# Nanobody design against a HicA family toxin

The target was a type II toxin-antitoxin system HicA family toxin from Pseudomonadota.

Target sequence: MVSHTPLQQFKEAKQIARDHGMYVVEKSGVYMVFRKTPAQNVFLGKRSSASGLRQFVAKCASFH

Starting nanobody (numbered sequentially): QVQLVESGGGVVQPGRSLRLSCAASGFTIYRYAMGWYRQAPGKQRELVASIDAFDGGTNYADSVKGRFTISRDNSKNTMYLQMNSLKPEDTAVYYCATIPTKYGGSLGYWGQGTQVTVSS

Modelled complex:
């Protein structure tokens, strides 16, 4: 189960985000997801777990 | 041009319901985290409900949990706030907006607001 630890899921979420023009901010157990733009970044939403974060980031990456 | 237009406000008695609408044009609300804010006279503006981009995850301020429901109809590019069991403390101007944060998302589109007054 090594590949599904919270730390690994967070790392995977960050990699997916980087690959799709997004980034993640973690504060106090809350994970916030943003889409980068040249002018201003766009807040997409938040999650309270690493597994939820990974799922959300993957879903955002599937939309353009 | 970007425009958010709120409607559905009014004067109602305590315990009644209202449904607010926020019609968006010039951008696709589905791609943004969206929220309803309210501001009562002499108070700071507060976020009362939010809905995430894409999958529609929702969050509520404690003062409205169980009474208010945020939703969105992507085919109409419109967001809603169903407000049940209204209390005098809910009296405020209600705004729909994209959600700014201190960590990046500072661009905000705001409506002009719709007044909700709860009084006997």
């Amino acid at each position: 189960m090594v590949s599904h630890t919270p730390l690994q899921q967070f790392k995977e979420a960050k990699q997916i985000a980087r690959d799709h023009g997004m980034y993640v901010v973690e504060k106090s157990g809350v994970y916030m997801v943003f889409r980068k733009t040249p002018a201003q970044n766009v807040f997409l939403g938040k999650r309270s777990s690493a597994s939820g974060l990974r799922q959300f980031v993957a879903k955002c990456a599937s939309f353009h | 041009q970007v425009q958010l237009v709120e409607s559905g406000g009014g004067v109602v008695q305590p315990g009644r319901s209202l449904r607010l609408s926020c019609a968006a044009s010039g951008f696709t609300i589905y791609r943004y985290a969206m929220g309803w804010y309210r501001q009562a006279p002499g108070k700071q503006r507060e976020l009362v409900a939010s809905i995430d981009a894409f999958d529609g995850g929702t969050n509520y301020a404690d003062s409205v949990k169980g009474r208010f429901t945020i939703s969105r109809d992507n085919s109409k590019n419109t967001m809603y706030l169903q407000m049940n069991s209204l209390k005098p403390e809910d009296t405020a101007v209600y705004y729909c907006a994209t959600i700014p944060t201190k960590y990046g998302g500072s661009l905000g589109y705001w409506g002009q607001g719709t007044q909700v007054t709860v009084s006997s």

All structures and changes in binding described here were predicted by computation rather than measured.

## Trial 1: G104A

Predicted affinity for the CDR3 variant G104A stayed about the same. Glycine had only grazed target Y23, F34 and N41. The added methyl group settled against the latter two, but binder L107 lost contact with target Q40, possibly offsetting the gain. The starting design remained the parent.

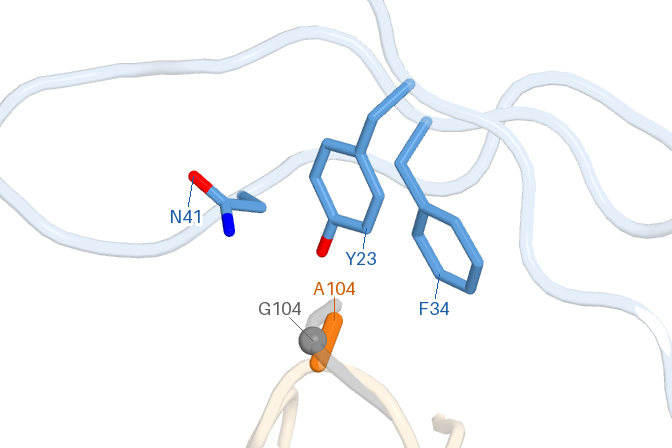
G104A beside target Y23, F34 and N41, with the old side chain gray, the new one orange and target residues blue. Dashes in these pictures mark polar contacts in a single prediction; the discussion ignores those that don't recur across predictions.

## Trial 2: L107I

Binding was modelled for L107I in CDR3, and the mutation helped. Both isomers rested against target Q40, so the local contact did not explain the gain. Elsewhere, backbone hydrogen bonds formed from binder R31, F54 and G56 to target R35, K59 and R47, respectively, while binder D55 lost its contacts with target R47, F56 and K59. This variant became the parent.

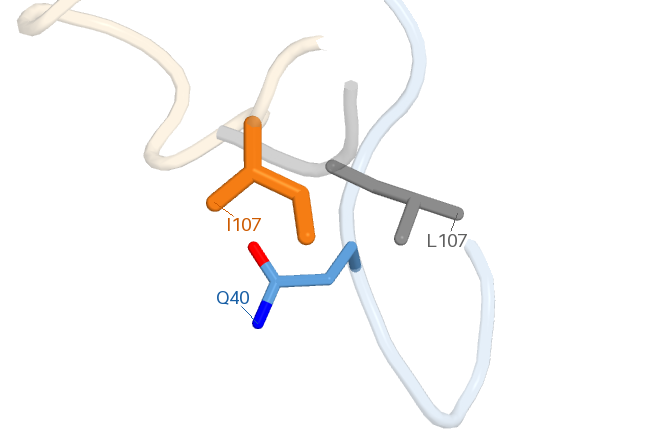
L107I beside target Q40.

## Trial 3: Y30F, R31Y and D52L

The predicted affinity of the variant combining Y30F and R31Y in CDR1 with D52L in CDR2 came out far behind the parent's. It could not be placed reliably on the target. In the parent, Y30 had leaned on target F63, R31 had hydrogen-bonded to target R35 and H64, and D52 had formed a salt bridge with target R47. Leucine cannot supply that charge pairing, a plausible cost, although no single mutation could be blamed. None was kept.

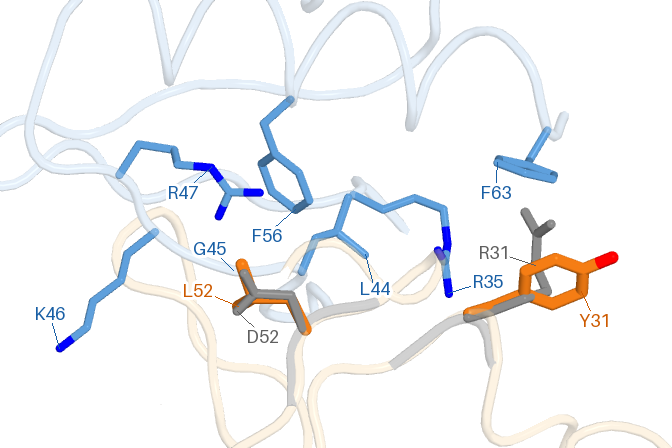
R31Y and D52L superimposed on the parent's pose, with target R35, L44, G45, K46, R47, F56 and F63.

## Trial 4: R31Y, I99L and P100S

With R31Y in CDR1 and I99L and P100S in CDR3, predicted affinity fell sharply. Binder Y31 kept the backbone hydrogen bond to target R35 but lost the bond to target H64. Binder L99 only brushed target F43, where isoleucine had packed, and position 100 made no consistent contact before or after. Binder G104 also lost its hydrogen bonds to target Y23 and N41, suggesting that the combination had shifted CDR3. The parent was retained.

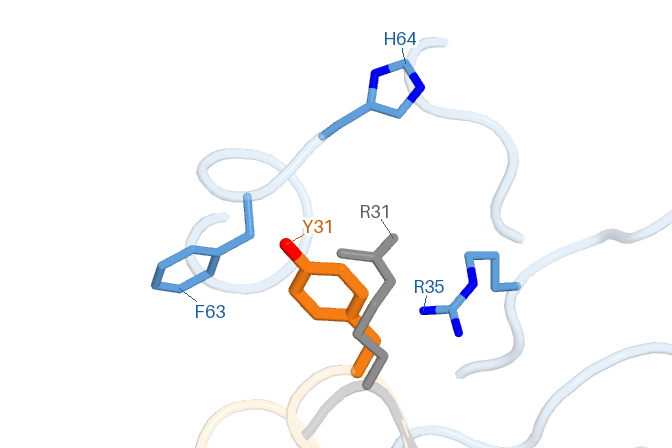
R31Y with target R35, F63 and H64.

## Trial 5: G104V

Binding was computed for G104V in CDR3, which hurt it greatly. Glycine's backbone hydrogen bonds to target Y23 and N41 gave way to valine packing against those residues and target F34, and CDR2 contacts also rearranged. Since alanine had been tolerated earlier, the larger, branched valine may have crowded the loop or restricted its backbone. The mutation was dropped.

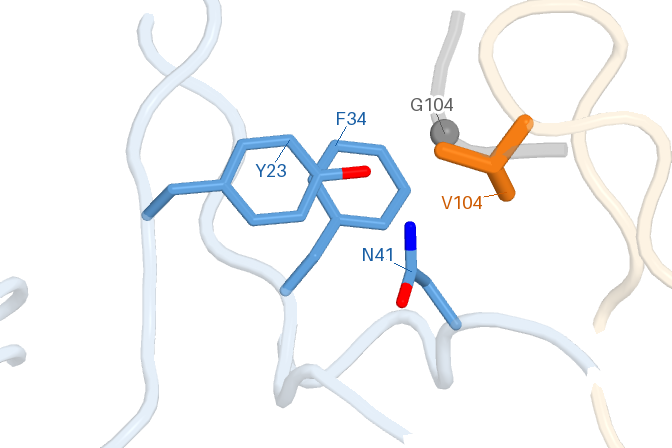
G104V with target Y23, F34 and N41.

## Trial 6: R31Y

Set against the parent, R31Y alone came out behind in predicted affinity. This CDR1 arginine had packed against target R35 and hydrogen-bonded to it and to the backbone of target H64. Tyrosine only skimmed target R35, V42 and L44. Removing a positive charge near the target's arginine apparently did not repay the lost contacts in this background. The parent stood.

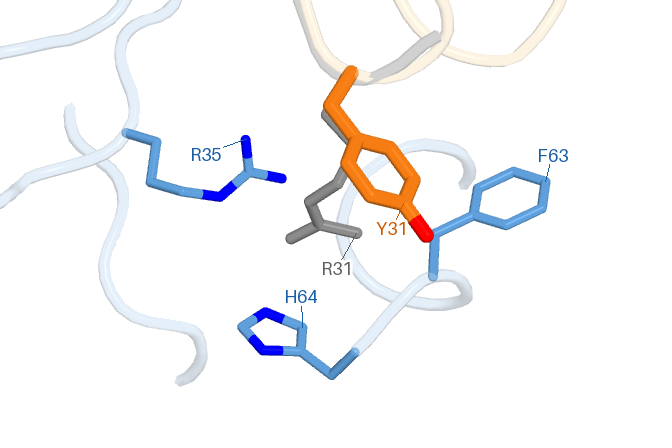
R31Y beside target R35, F63 and H64.

## Trial 7: G57V

Predicted affinity for G57V in CDR2 was essentially unchanged. Valine lay against target R47, which glycine had hardly reached, and binder D55 regained its salt bridge to that arginine and its packing with target F56 and K59. However, binder F54 and G56 lost their backbone hydrogen bonds, so the exchange seemed about even. The mutation was not adopted.

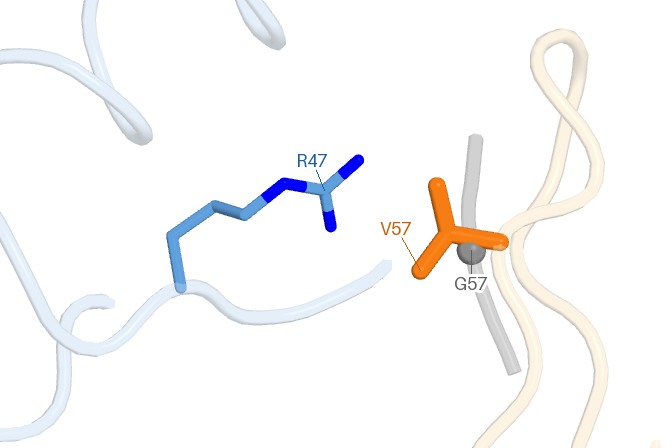
G57V beside target R47.

## Trial 8: F54R

Binding was modelled for F54R in CDR2, and it suffered severely. Phenylalanine had nestled against target C60 and F63, with a backbone hydrogen bond to target K59. The variant had no dependable placement, leaving its contacts unknown, but a charged side chain probably suited this nonpolar patch poorly. The parent was kept.

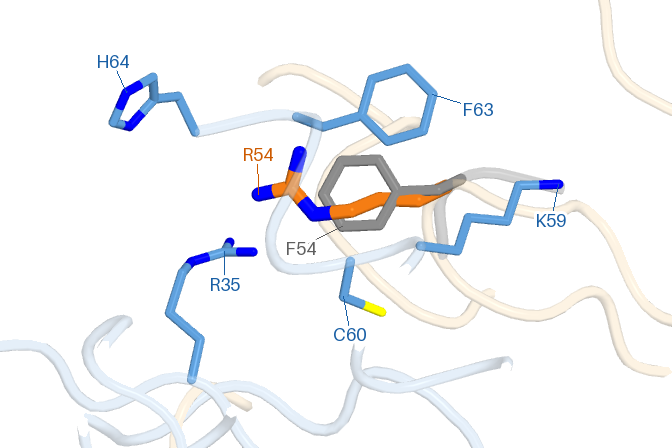
F54R superimposed on the parent's pose, with target R35, K59, C60, F63 and H64.

## Trial 9: R31Y, G57V and S106G

The variant carrying R31Y, G57V and S106G, one in each CDR, came out ahead of the parent in predicted affinity. Binder Y31 kept only the backbone hydrogen bond to target R35, and V57 rested on target R47. Binder G106 sat loosely by target Q40 and N41, where serine had also made only glancing contact.

Binder D55 recovered its contacts with target R47 and F56, binder F54 and G56 lost their backbone bonds, and the bond to target Y23 passed from binder G104 to Y103. Because R31Y alone had hurt and G57V had been neutral, S106G or an interplay among the mutations was the likely cause. This variant became the parent.

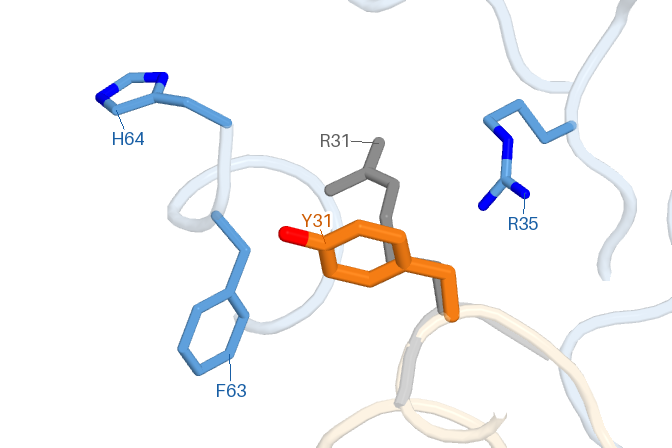
R31Y near target R35, F63 and H64.

## Trial 10: I99M

Predicted affinity for I99M in CDR3 went down steeply. Methionine still lay against target F43, as isoleucine had, but binder Y103 lost its backbone hydrogen bond to target Y23. The contacts hardly explained so large a loss, though the stiffer, branched isoleucine may have braced the loop better. The parent was unchanged.

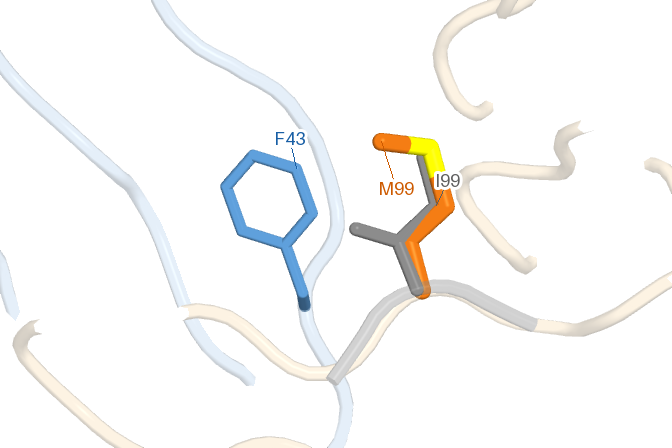
I99M beside target F43.

## Trial 11: G104H

Binding was computed for G104H in CDR3, which damaged it badly. The parent's glycine had lightly touched target Y23, F34 and N41, whereas the variant yielded no trustworthy bound structure. Together with the alanine and valine results, this suggested room for only a very small residue. Glycine was kept.

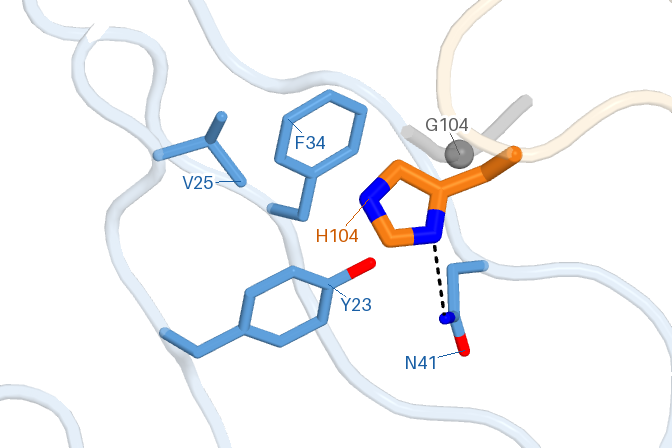
G104H with target Y23, V25, F34 and N41.

## Trial 12: V57T, Y103D and G106S

With V57T in CDR2 and Y103D and G106S in CDR3, predicted affinity came out far behind the parent's. Binder T57 hydrogen-bonded to target R47, S106 bonded to the backbone of target N41, and D103 formed a salt bridge with target K27. However, aspartate lost the tyrosine's packing against target V25 and F34, keeping only K27 and M32. Binder G105 also lost its backbone bond to target N41, while G104 gained bonds to target Y23 and N41.

The new polar contacts may have been poor compensation for an aromatic ring covering a largely hydrophobic surface, though Y103D was not tested alone. All three mutations were discarded.

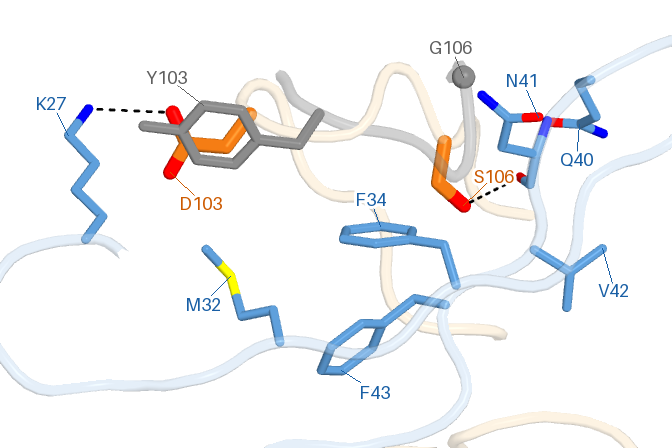
Y103D and G106S with target K27, M32, F34, Q40, N41, V42 and F43.

## Trial 13: G106S

Predicted affinity for the lone CDR3 reversion G106S went down. Unlike glycine, serine hydrogen-bonded to the backbone of target N41 and F43, and binder G104 and Y109 gained bonds to target N41 and Q40, respectively. Yet binder Y103 lost its hold on target Y23 and F34, and G105 lost its backbone pairing with target N41. This isolated a benefit of glycine in this parent, perhaps from letting its neighbours seat better. G106 stayed.

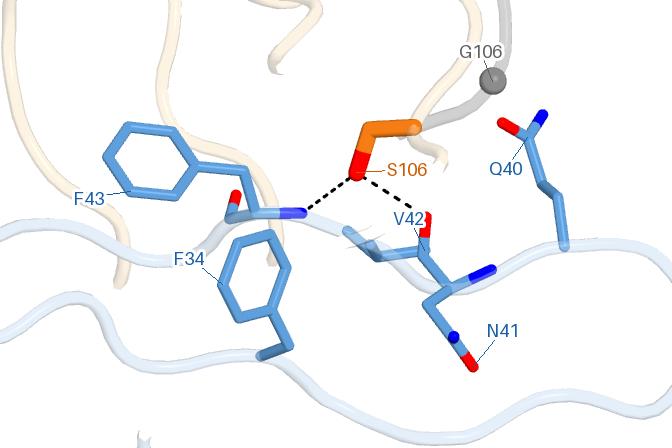
G106S with target F34, Q40, N41, V42 and F43.

## Trial 14: G105S

Binding was modelled for G105S in CDR3, which weakened it greatly. Serine preserved glycine's backbone pairing with target N41 and added packing and a hydrogen bond with target Q40. These contacts did not account for the loss; the loop may have needed backbone angles that favor glycine. The mutation was not kept.

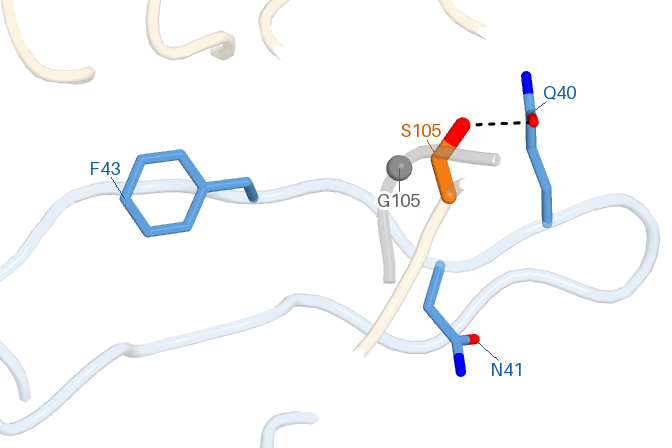
G105S with target Q40, N41 and F43.

## Trial 15: A33I, D52Q and V57D

The variant with A33I in CDR1 and D52Q and V57D in CDR2 trailed far behind the parent in predicted affinity. Its position on the target was uncertain. In the parent, A33 had sat against target F43 and L44, pairing backbones with the former, while D52 and V57 had both engaged target R47. Isoleucine may have crowded the backbone pairing, and glutamine lacked the charge for a salt bridge, but the three effects could not be separated. The parent was retained.

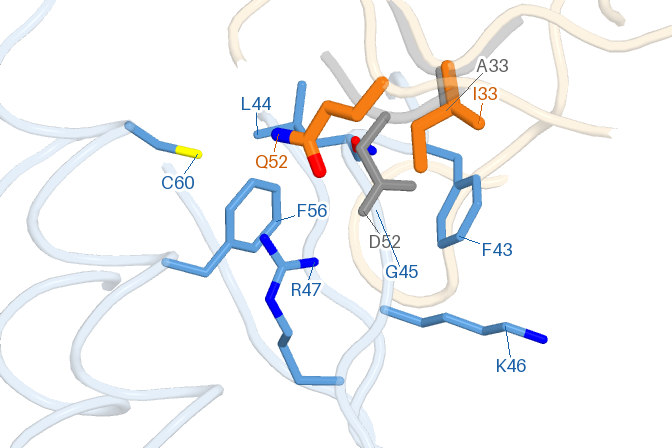
D52Q and A33I superimposed on the parent's pose, with target F43, L44, G45, K46, R47, F56 and C60.

## Trial 16: D55E

Predicted affinity for D55E in CDR2 declined. Glutamate kept the salt bridge with target R47 and the contact with target F56, and also reached target K59. In CDR3, binder Y103 lost contacts with target Y23, V25 and F34, while binder G104 and I107 gained others. The longer side chain may have shifted the nanobody at that tyrosine's expense. Aspartate was kept.

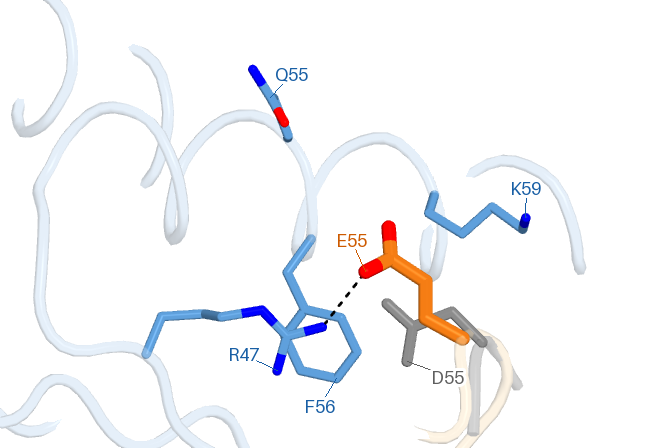
D55E with target R47, Q55, F56 and K59.

## The final design

The best design came from trial 9 and carried R31Y, G57V, S106G and L107I. Its predicted binding was far better than the starting design's, with moderate confidence in the modelled interface.

Final sequence: QVQLVESGGGVVQPGRSLRLSCAASGFTIYYYAMGWYRQAPGKQRELVASIDAFDGVTNYADSVKGRFTISRDNSKNTMYLQMNSLKPEDTAVYYCATIPTKYGGGIGYWGQGTQVTVSS

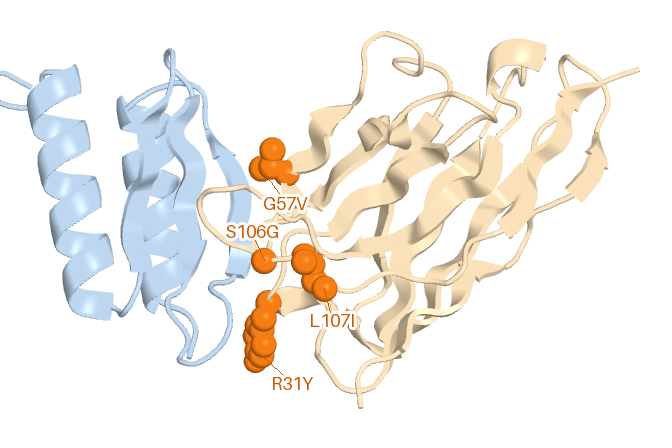
The final complex, with the target pale blue, the binder pale orange and side chains that differ from the start as orange spheres.

## What this target wants from a binder

The predictions favored close backbone pairing along target N41 to L44, made by the small binder residues A33, A53 and G105. Hydrophobic side chains surrounded it: binder I99 on target F43, aromatic Y103 across target V25, M32 and F34, and aromatic F54 against target L44, C60 and F63. Short acidic side chains at binder positions 52 and 55 paired with target R47.

In CDR3, the models preferred glycine or alanine at 104, glycine at 105 and 106, and isoleucine over leucine at 107. Binder Y31 and V57 showed no benefit individually.

The predictions disfavored bulk at binder position 104, serine at 105 or 106, methionine at 99, arginine at 54 and a longer acid at 55, along with combinations that removed D52 or Y103. Added contacts often failed to improve predicted binding, particularly when they came with a loss of packing by binder Y103.